# An antibody Fv against glucan 1,6-alpha-glucosidase

Target, from Lacticaseibacillus paracasei subsp. paracasei: MNVEAALAAPESVFYTYQQLIALRHEHDIVVHGAFTLLATVPGVMAYYRTLGTARWLVVANLTATIQPFHLPAPLKQVLITNLPGTPGETLAPYQTFAAVID

Starting Fv: VH: EVHLVESGGALVKPGGSLKLSCAASGFTSIILAMSWVRQTPDKRLEWVATILFDGSSTYYPDSVKGQFTISRDNAKNTLYLQMSSLKSEDTAMYYCSIDDLFSDVYWGQGTSVTVSS VL: DVLMTQTPLSLPVSLGDQASISCKSSQSLLLNGSVSLLEWYLQKPGQSPKLLVYKASNRYSGVPDRFSGSGSGTDFTLKISRVEAEDLGTYYCFQLTHLPLAFGGGTKLEIK

Here is the predicted structure of the unmutated complex.
Amino acid sequence: MNVEAALAAPESVFYTYQQLIALRHEHDIVVHGAFTLLATVPGVMAYYRTLGTARWLVVANLTATIQPFHLPAPLKQVLITNLPGTPGETLAPYQTFAAVID
Amino acid sequence: EVHLVESGGALVKPGGSLKLSCAASGFTSIILAMSWVRQTPDKRLEWVATILFDGSSTYYPDSVKGQFTISRDNAKNTLYLQMSSLKSEDTAMYYCSIDDLFSDVYWGQGTSVTVSS
Amino acid sequence: DVLMTQTPLSLPVSLGDQASISCKSSQSLLLNGSVSLLEWYLQKPGQSPKLLVYKASNRYSGVPDRFSGSGSGTDFTLKISRVEAEDLGTYYCFQLTHLPLAFGGGTKLEIK
Repeated sequence: MNVEAALAAPESVFYTYQQLIALRHEHDIVVHGAFTLLATVPGVMAYYRTLGTARWLVVANLTATIQPFHLPAPLKQVLITNLPGTPGETLAPYQTFAAVID
Repeated sequence: EVHLVESGGALVKPGGSLKLSCAASGFTSIILAMSWVRQTPDKRLEWVATILFDGSSTYYPDSVKGQFTISRDNAKNTLYLQMSSLKSEDTAMYYCSIDDLFSDVYWGQGTSVTVSS
Repeated sequence: DVLMTQTPLSLPVSLGDQASISCKSSQSLLLNGSVSLLEWYLQKPGQSPKLLVYKASNRYSGVPDRFSGSGSGTDFTLKISRVEAEDLGTYYCFQLTHLPLAFGGGTKLEIK
């Protein structure tokens, strides 16, 4: 992969990794929030981080195929995403996002 | 308790091939990145490969691109480094390292590779 | 490629001294202008490297508060307020903002 092209593409997997690193310890909820794993289809990982009334949803499709995923509540704010657009009823291959959720 | 155990290091002749393994156990979180880092005899650390959470996005410096291949077996939580066309400058201690979603970073104890006639 | 330059190469100290180690990068390590993806590691003799500081200034879990990272962009510093025997070893900075990923050349903290 061309390094310049990878860093210039906002949806690149490498850039998503960097954004997840950047969120570390910037928010008490990432460090101290209670962890709750959601039930998903194989190959999809989803969990909450909850601290007080604040809740983040983190979702990753770890497969090369489209996977079903149902949002448990409306998203308030997308914090990180590796692909453009709003998450719907499915996750694109390798789609990963972190968002504030109600 | 998280453990990383590297294996497969050996003495090989120039031009030879070697496959390193790193077995990871004790993880309860998503692994964001798995990497190989080598330490040469002069104690310099050099990043040599990373594979990301998708199991297919791989990155290498030019010094080993085309020579080394990183891969992982998610079912076994095992990281591999396939090395070919080995040269004397590839002599090093090879460490695996894992970076997970909870901001934890783990390193193994290393496996030694010596490339010598 | 980003060049990571550490100074000094060797830092002799007495126990209880303050120590300061510099890391400079040839390019800014800010990701989108906000956070510098710069880490500090300590490698004690016979051991693998251990993370001390991430994102330039955040101490990793279990790291004593005598360690302090600072800096942004291209100039970074690791300070040890009162050196203890367990702090001896080689310190490396490492950047994750640009591919290829790169370590500094190391600073050996040793007794005078």

The site centres on a target helix bearing Val13, Phe14, Tyr17 and Gln18, the following loop around Arg24, and neighbouring strands. Binder residues are always marked heavy or light and numbered sequentially along each chain; unmarked residues are the target's. All structures and effects here are computed predictions, untested by experiment.

## The third loops and the helix

If heavy Leu101Phe, light Leu96Asn and light Thr97Leu are made, binding is likely to be comparable to the start. The pose shifts, and heavy Phe101 trades Tyr47 for Arg24, Val30 and Ile80. Light Asn96 adds a hydrogen bond to Tyr17, while both light positions keep their backbone bonds to Gln18. Lost packing against Met45 and Phe35 may offset the gains.

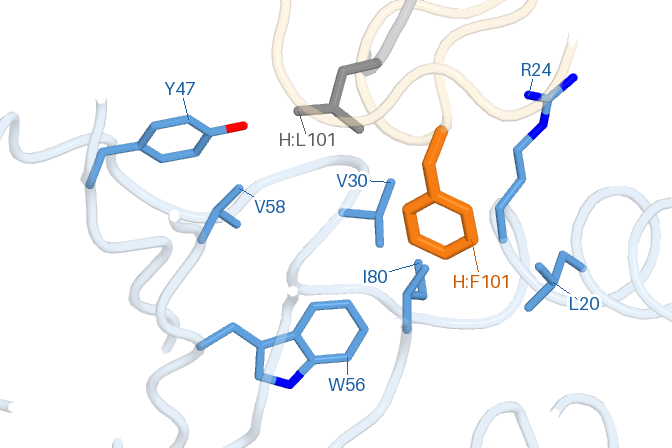
Heavy Leu101Phe near Arg24, Val30, Tyr47 and Ile80, with the old side chain gray, the new orange and target residues blue. Each close-up shows one of several predicted models, with close polar atoms joined by dashes; some don't hold up in repeat predictions, and the text doesn't count them.

Carrying heavy Val105Ile and light Thr97Asn, the Fv probably binds much like the current lead, still the starting design. Heavy Ile105 only grazes Arg24, and light 97 holds Gln18 through its backbone, which different side chains can support.

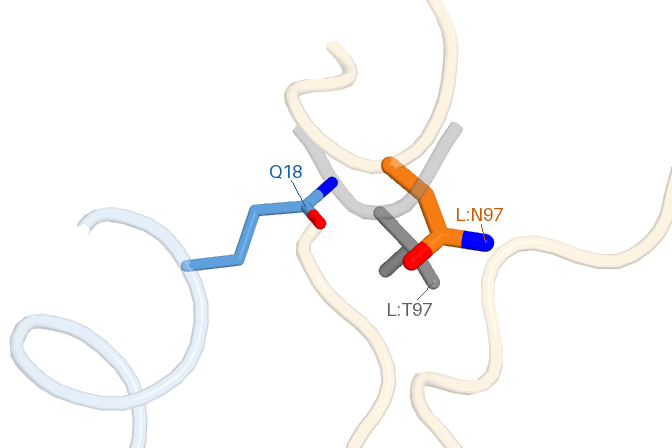
Light Thr97Asn beside Gln18.

As for heavy Asp100Tyr with light Leu96Ile, predicted binding ends up about as before. Their respective backbone bonds to Arg24 and Gln18 persist, and light Ile96 reaches Ile21 without evident benefit.

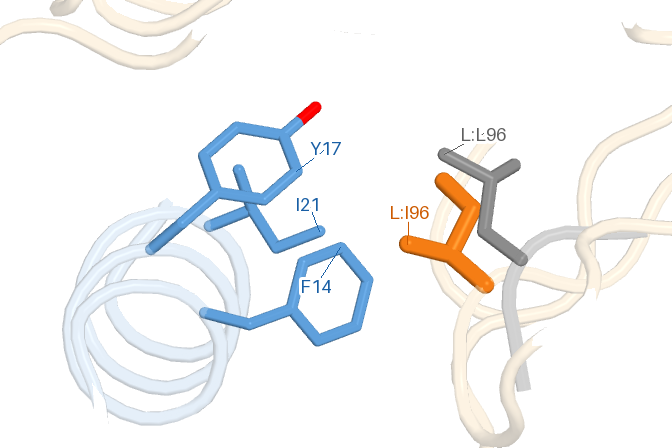
Light Leu96Ile near Phe14, Tyr17 and Ile21.

Computationally, the mutant carrying heavy Ile30Val and light Leu31Phe binds comparably to the current lead. The valine exchanges Met45 for Tyr47, while the phenyl ring extends from Tyr15 and Gln18 to Gln19 and Ala22. Broader contact apparently need not help, and the starting design stays.

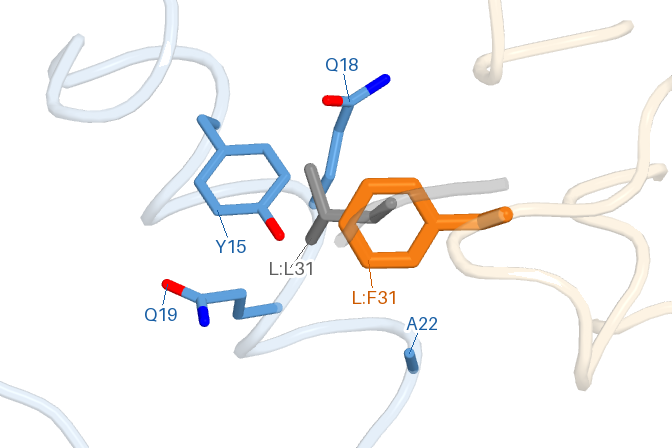
Light Leu31Phe along Tyr15, Gln18, Gln19 and Ala22.

## The helix and its neighbouring strands

If heavy Ser29Gly and light Leu101Phe are made, binding is likely to be better. Heavy Gly29 lies lightly against the strands, and adjacent heavy Thr28 gains packing with Phe35 and hydrogen bonds to Arg49, although the third heavy loop loses some packing. Glycine's flexibility may allow this approach, but light Phe101, now ring against ring with Phe14, could also contribute. Both mutations are kept.

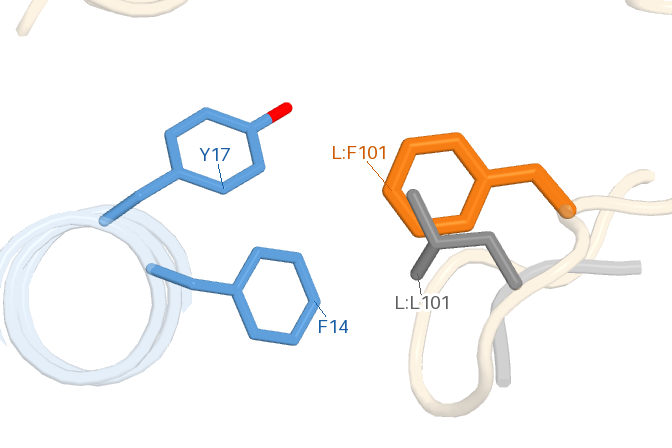
Light Leu101Phe near Phe14 and Tyr17.

Carrying heavy Asp100Leu and light Thr97Asn, the Fv is probably a far stronger binder than the current lead, and replaces it. Light Asn97 keeps the backbone bond to Gln18. Heavy Leu100 makes no lasting target contact, but heavy Ser103 takes over backbone bonding to Arg24 and heavy Phe102 reaches Thr96, suggesting that the loop resettles. Charge removal alone seems insufficient, since the earlier mutant with tyrosine here showed no gain.

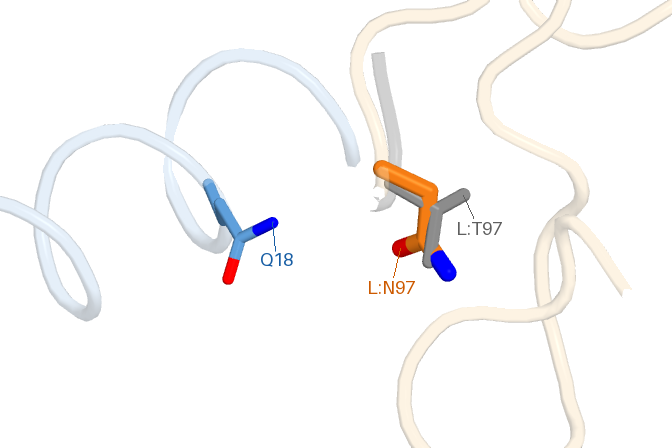
Light Thr97Asn beside Gln18.

As for heavy Leu32Glu, light Tyr54Lys and light Asn97Arg, the mutant is predicted to bind far worse. It cannot be placed reliably, so its contacts are unknown. The original residues met Tyr17 and Leu20, Arg24 and Glu26, and Gln18, respectively. Burying a carboxylate against the helix, or setting lysine beside Arg24, could be costly.

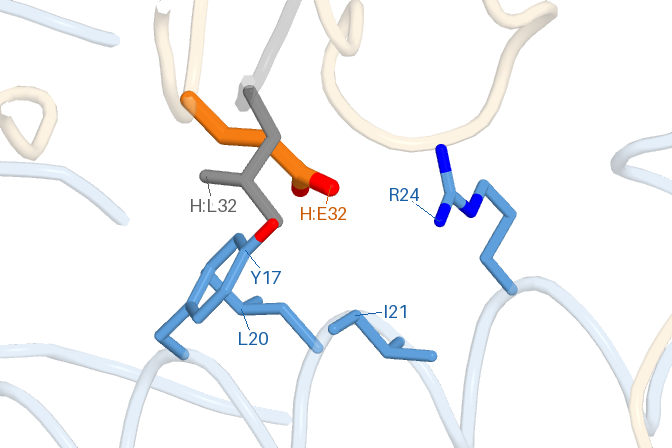
Heavy Leu32Glu with Tyr17, Leu20, Ile21 and Arg24.

## The two ends of the helix

Computationally, the mutant carrying heavy Tyr59Phe, heavy Val105Thr and light Ser61Thr binds better than the current lead. Heavy Phe59 stays against Phe14 and replaces a hydrogen bond to the Pro10 backbone with packing. Heavy Thr105 hydrogen-bonds to Arg24, which valine only brushed, and light Thr61 newly bonds to the Glu26 backbone. Hydroxyls plausibly suit this polar loop, though no contribution is isolated. All three are carried forward.

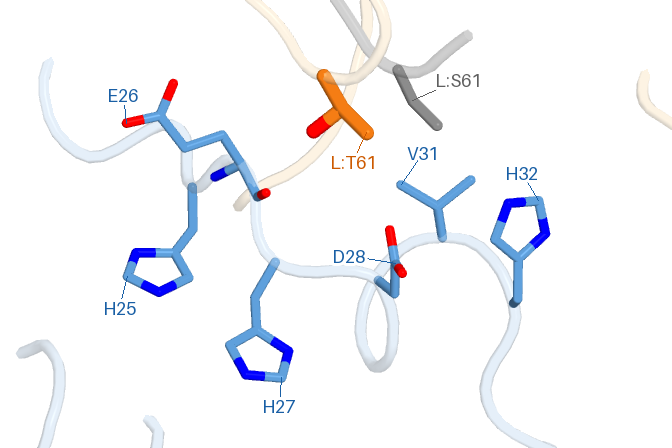
Light Ser61Thr near His25, Glu26 and His27.

If heavy Ser57Pro and light Tyr54Ser are made, binding is likely to be poorer. Proline preserves contact with Pro10 and Val13, whereas the short serine loses tyrosine's packing against Arg24 and its hydrogen bond to that residue's backbone, perhaps the greater cost.

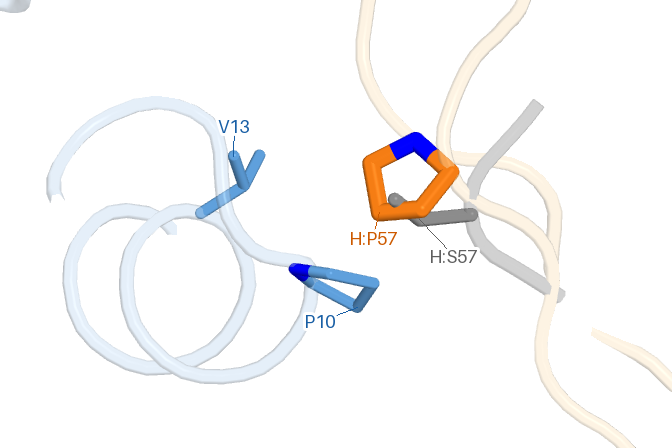
Heavy Ser57Pro beside Pro10 and Val13.

## The nonpolar patches

Carrying heavy Ala33Thr and heavy Phe53Leu, the Fv is probably a far weaker binder than the current lead. Threonine still meets Tyr17, but leucine retains only Leu62 and Tyr94, releasing Val13, Thr16 and Tyr17. The ring seems to bridge two surfaces that leucine cannot span.

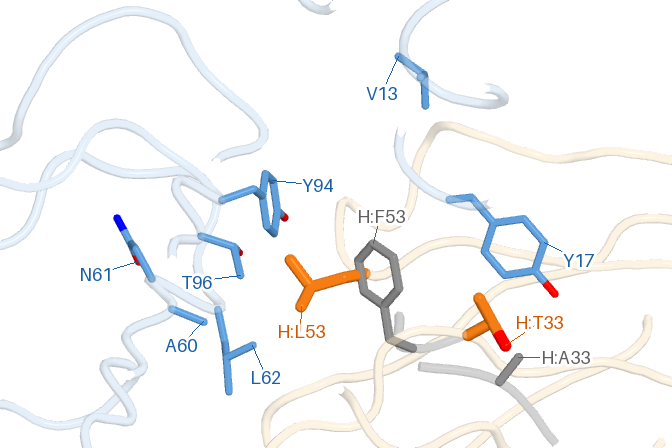
Heavy Phe53Leu and heavy Ala33Thr among Val13, Tyr17, Leu62 and Tyr94.

As for heavy Leu52Tyr with heavy Phe102Asp, modelled binding ends up far worse. Tyrosine keeps leucine's helix partners. Aspartate abandons the largely nonpolar patch of Leu23, Val58, Ile80, Thr96, Phe97 and Ala98, along with a backbone bond to His25. Its new salt bridge to Arg49 and hydrogen bond to Tyr47 apparently cannot repay that loss.

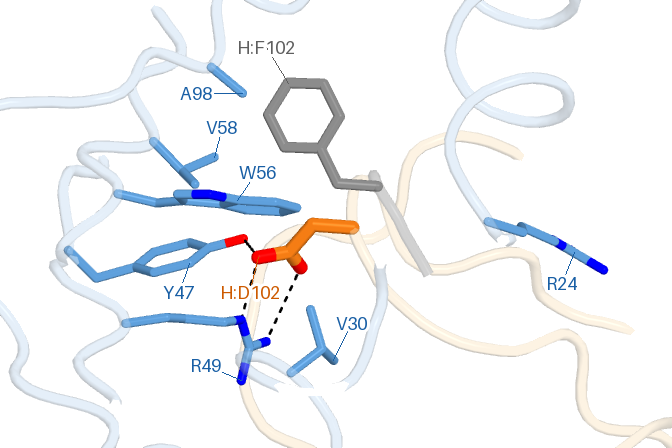
Heavy Phe102Asp near Tyr47, Arg49, Val58 and Ala98.

## Along the helix and its flanks

Computationally, the mutant carrying heavy Asp104Pro and light Asn32Gly binds comparably to the current lead, which is retained. Heavy 104 only skims Arg24 in either form. Glycine gives up a hydrogen bond and packing with Tyr15, contacts that seem dispensable or compensated elsewhere.

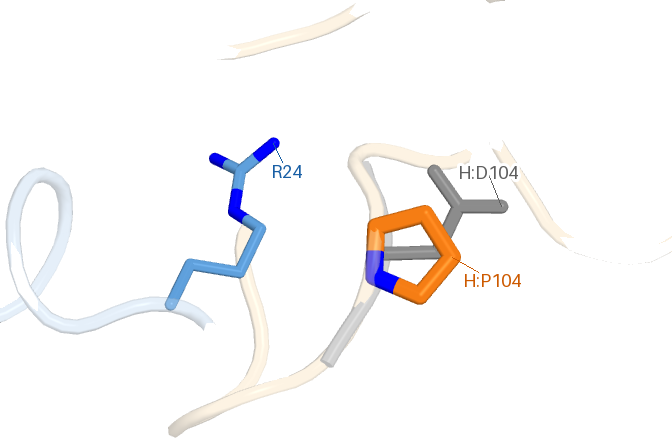
Heavy Asp104Pro beside Arg24.

If heavy Gly29Ser and light Leu96Tyr are made, weaker binding is expected. Serine no longer brushes Phe35 and Met45. The bulky tyrosine keeps Ile21 but loses Tyr17 and the backbone bond to Gln18, so even backbone contacts may depend on side-chain fit. Either mutation could be responsible.

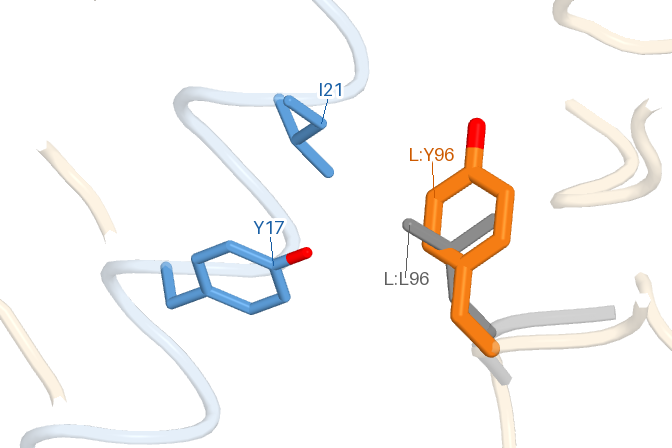
Light Leu96Tyr near Tyr17 and Ile21.

Carrying heavy Thr28Ile and heavy Phe53Met, the Fv probably binds far more weakly than the current lead. Isoleucine, lacking a hydroxyl, keeps Phe35 but forfeits the hydrogen bonds to Arg49. Methionine holds only Leu62, losing the helix as leucine did, which again suggests a need for the ring.

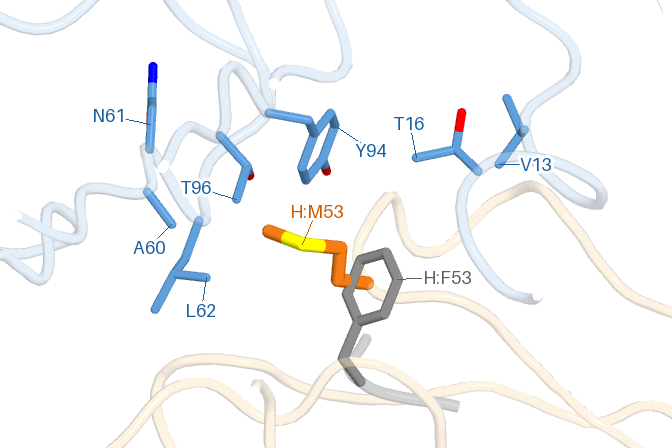
Heavy Phe53Met among Val13, Thr16, Leu62 and Tyr94.

As for heavy Ser57Gly with light Tyr54Arg, predicted binding ends up far worse. Glycine lets go of Pro10 and Val13. Arginine loses tyrosine's hold on Arg24 and merely grazes Ile21, with repulsion between like charges a possible added penalty.

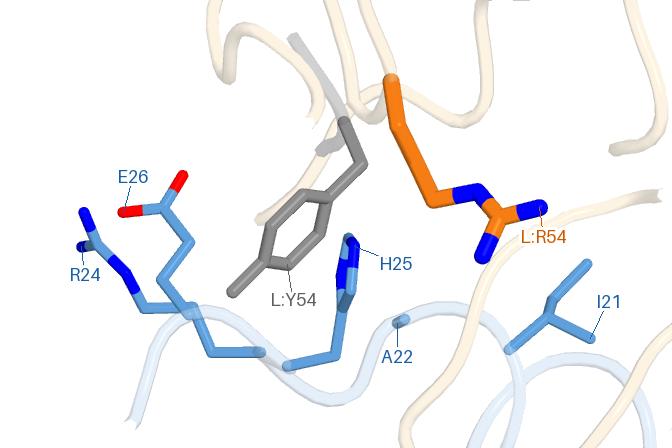
Light Tyr54Arg near Ile21, Arg24 and His25.

## What the target asks of a binder

The best design combines heavy Ser29Gly, Tyr59Phe, Asp100Leu and Val105Thr with light Ser61Thr, Thr97Asn and Leu101Phe, and is predicted to bind far better than the start.

Its sequence: VH: EVHLVESGGALVKPGGSLKLSCAASGFTGIILAMSWVRQTPDKRLEWVATILFDGSSTFYPDSVKGQFTISRDNAKNTLYLQMSSLKSEDTAMYYCSIDLLFSDTYWGQGTSVTVSS VL: DVLMTQTPLSLPVSLGDQASISCKSSQSLLLNGSVSLLEWYLQKPGQSPKLLVYKASNRYTGVPDRFSGSGSGTDFTLKISRVEAEDLGTYYCFQLNHLPFAFGGGTKLEIK

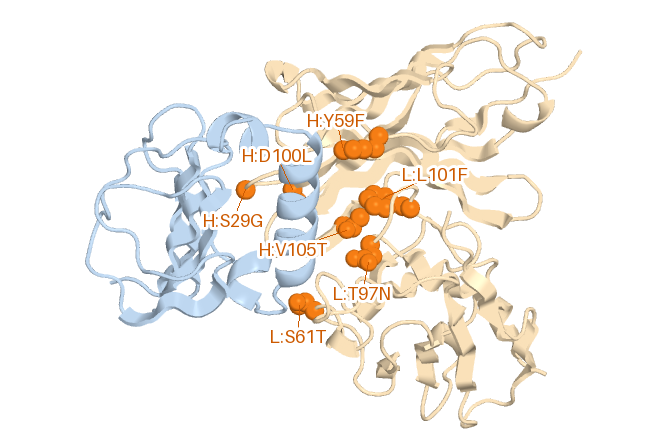
The final complex, with the target pale blue, the binder pale orange and changed side chains as orange spheres.

The predictions favor nonpolar cover for the helix from heavy Leu32, Leu52 and Phe59 and light Leu96 and Phe101. They favor rings at heavy 53, bridging the helix to Leu62 and Tyr94, and heavy 102, against the strands. Arg24 is best met by acidic heavy Asp99 and light Glu39, the hydroxyl of heavy Thr105 and the ring of light Tyr54. Threonines at heavy 28 and light 61 bond to Arg49 and the Glu26 backbone, while heavy Gly29 and Leu100 may help by shaping their loops.

Because mutations come in groups, individual blame remains an inference. The predictions nevertheless argue against replacing the rings at heavy 53, heavy 102 or light 54, putting charge on nonpolar surfaces, or crowding light 96 with tyrosine.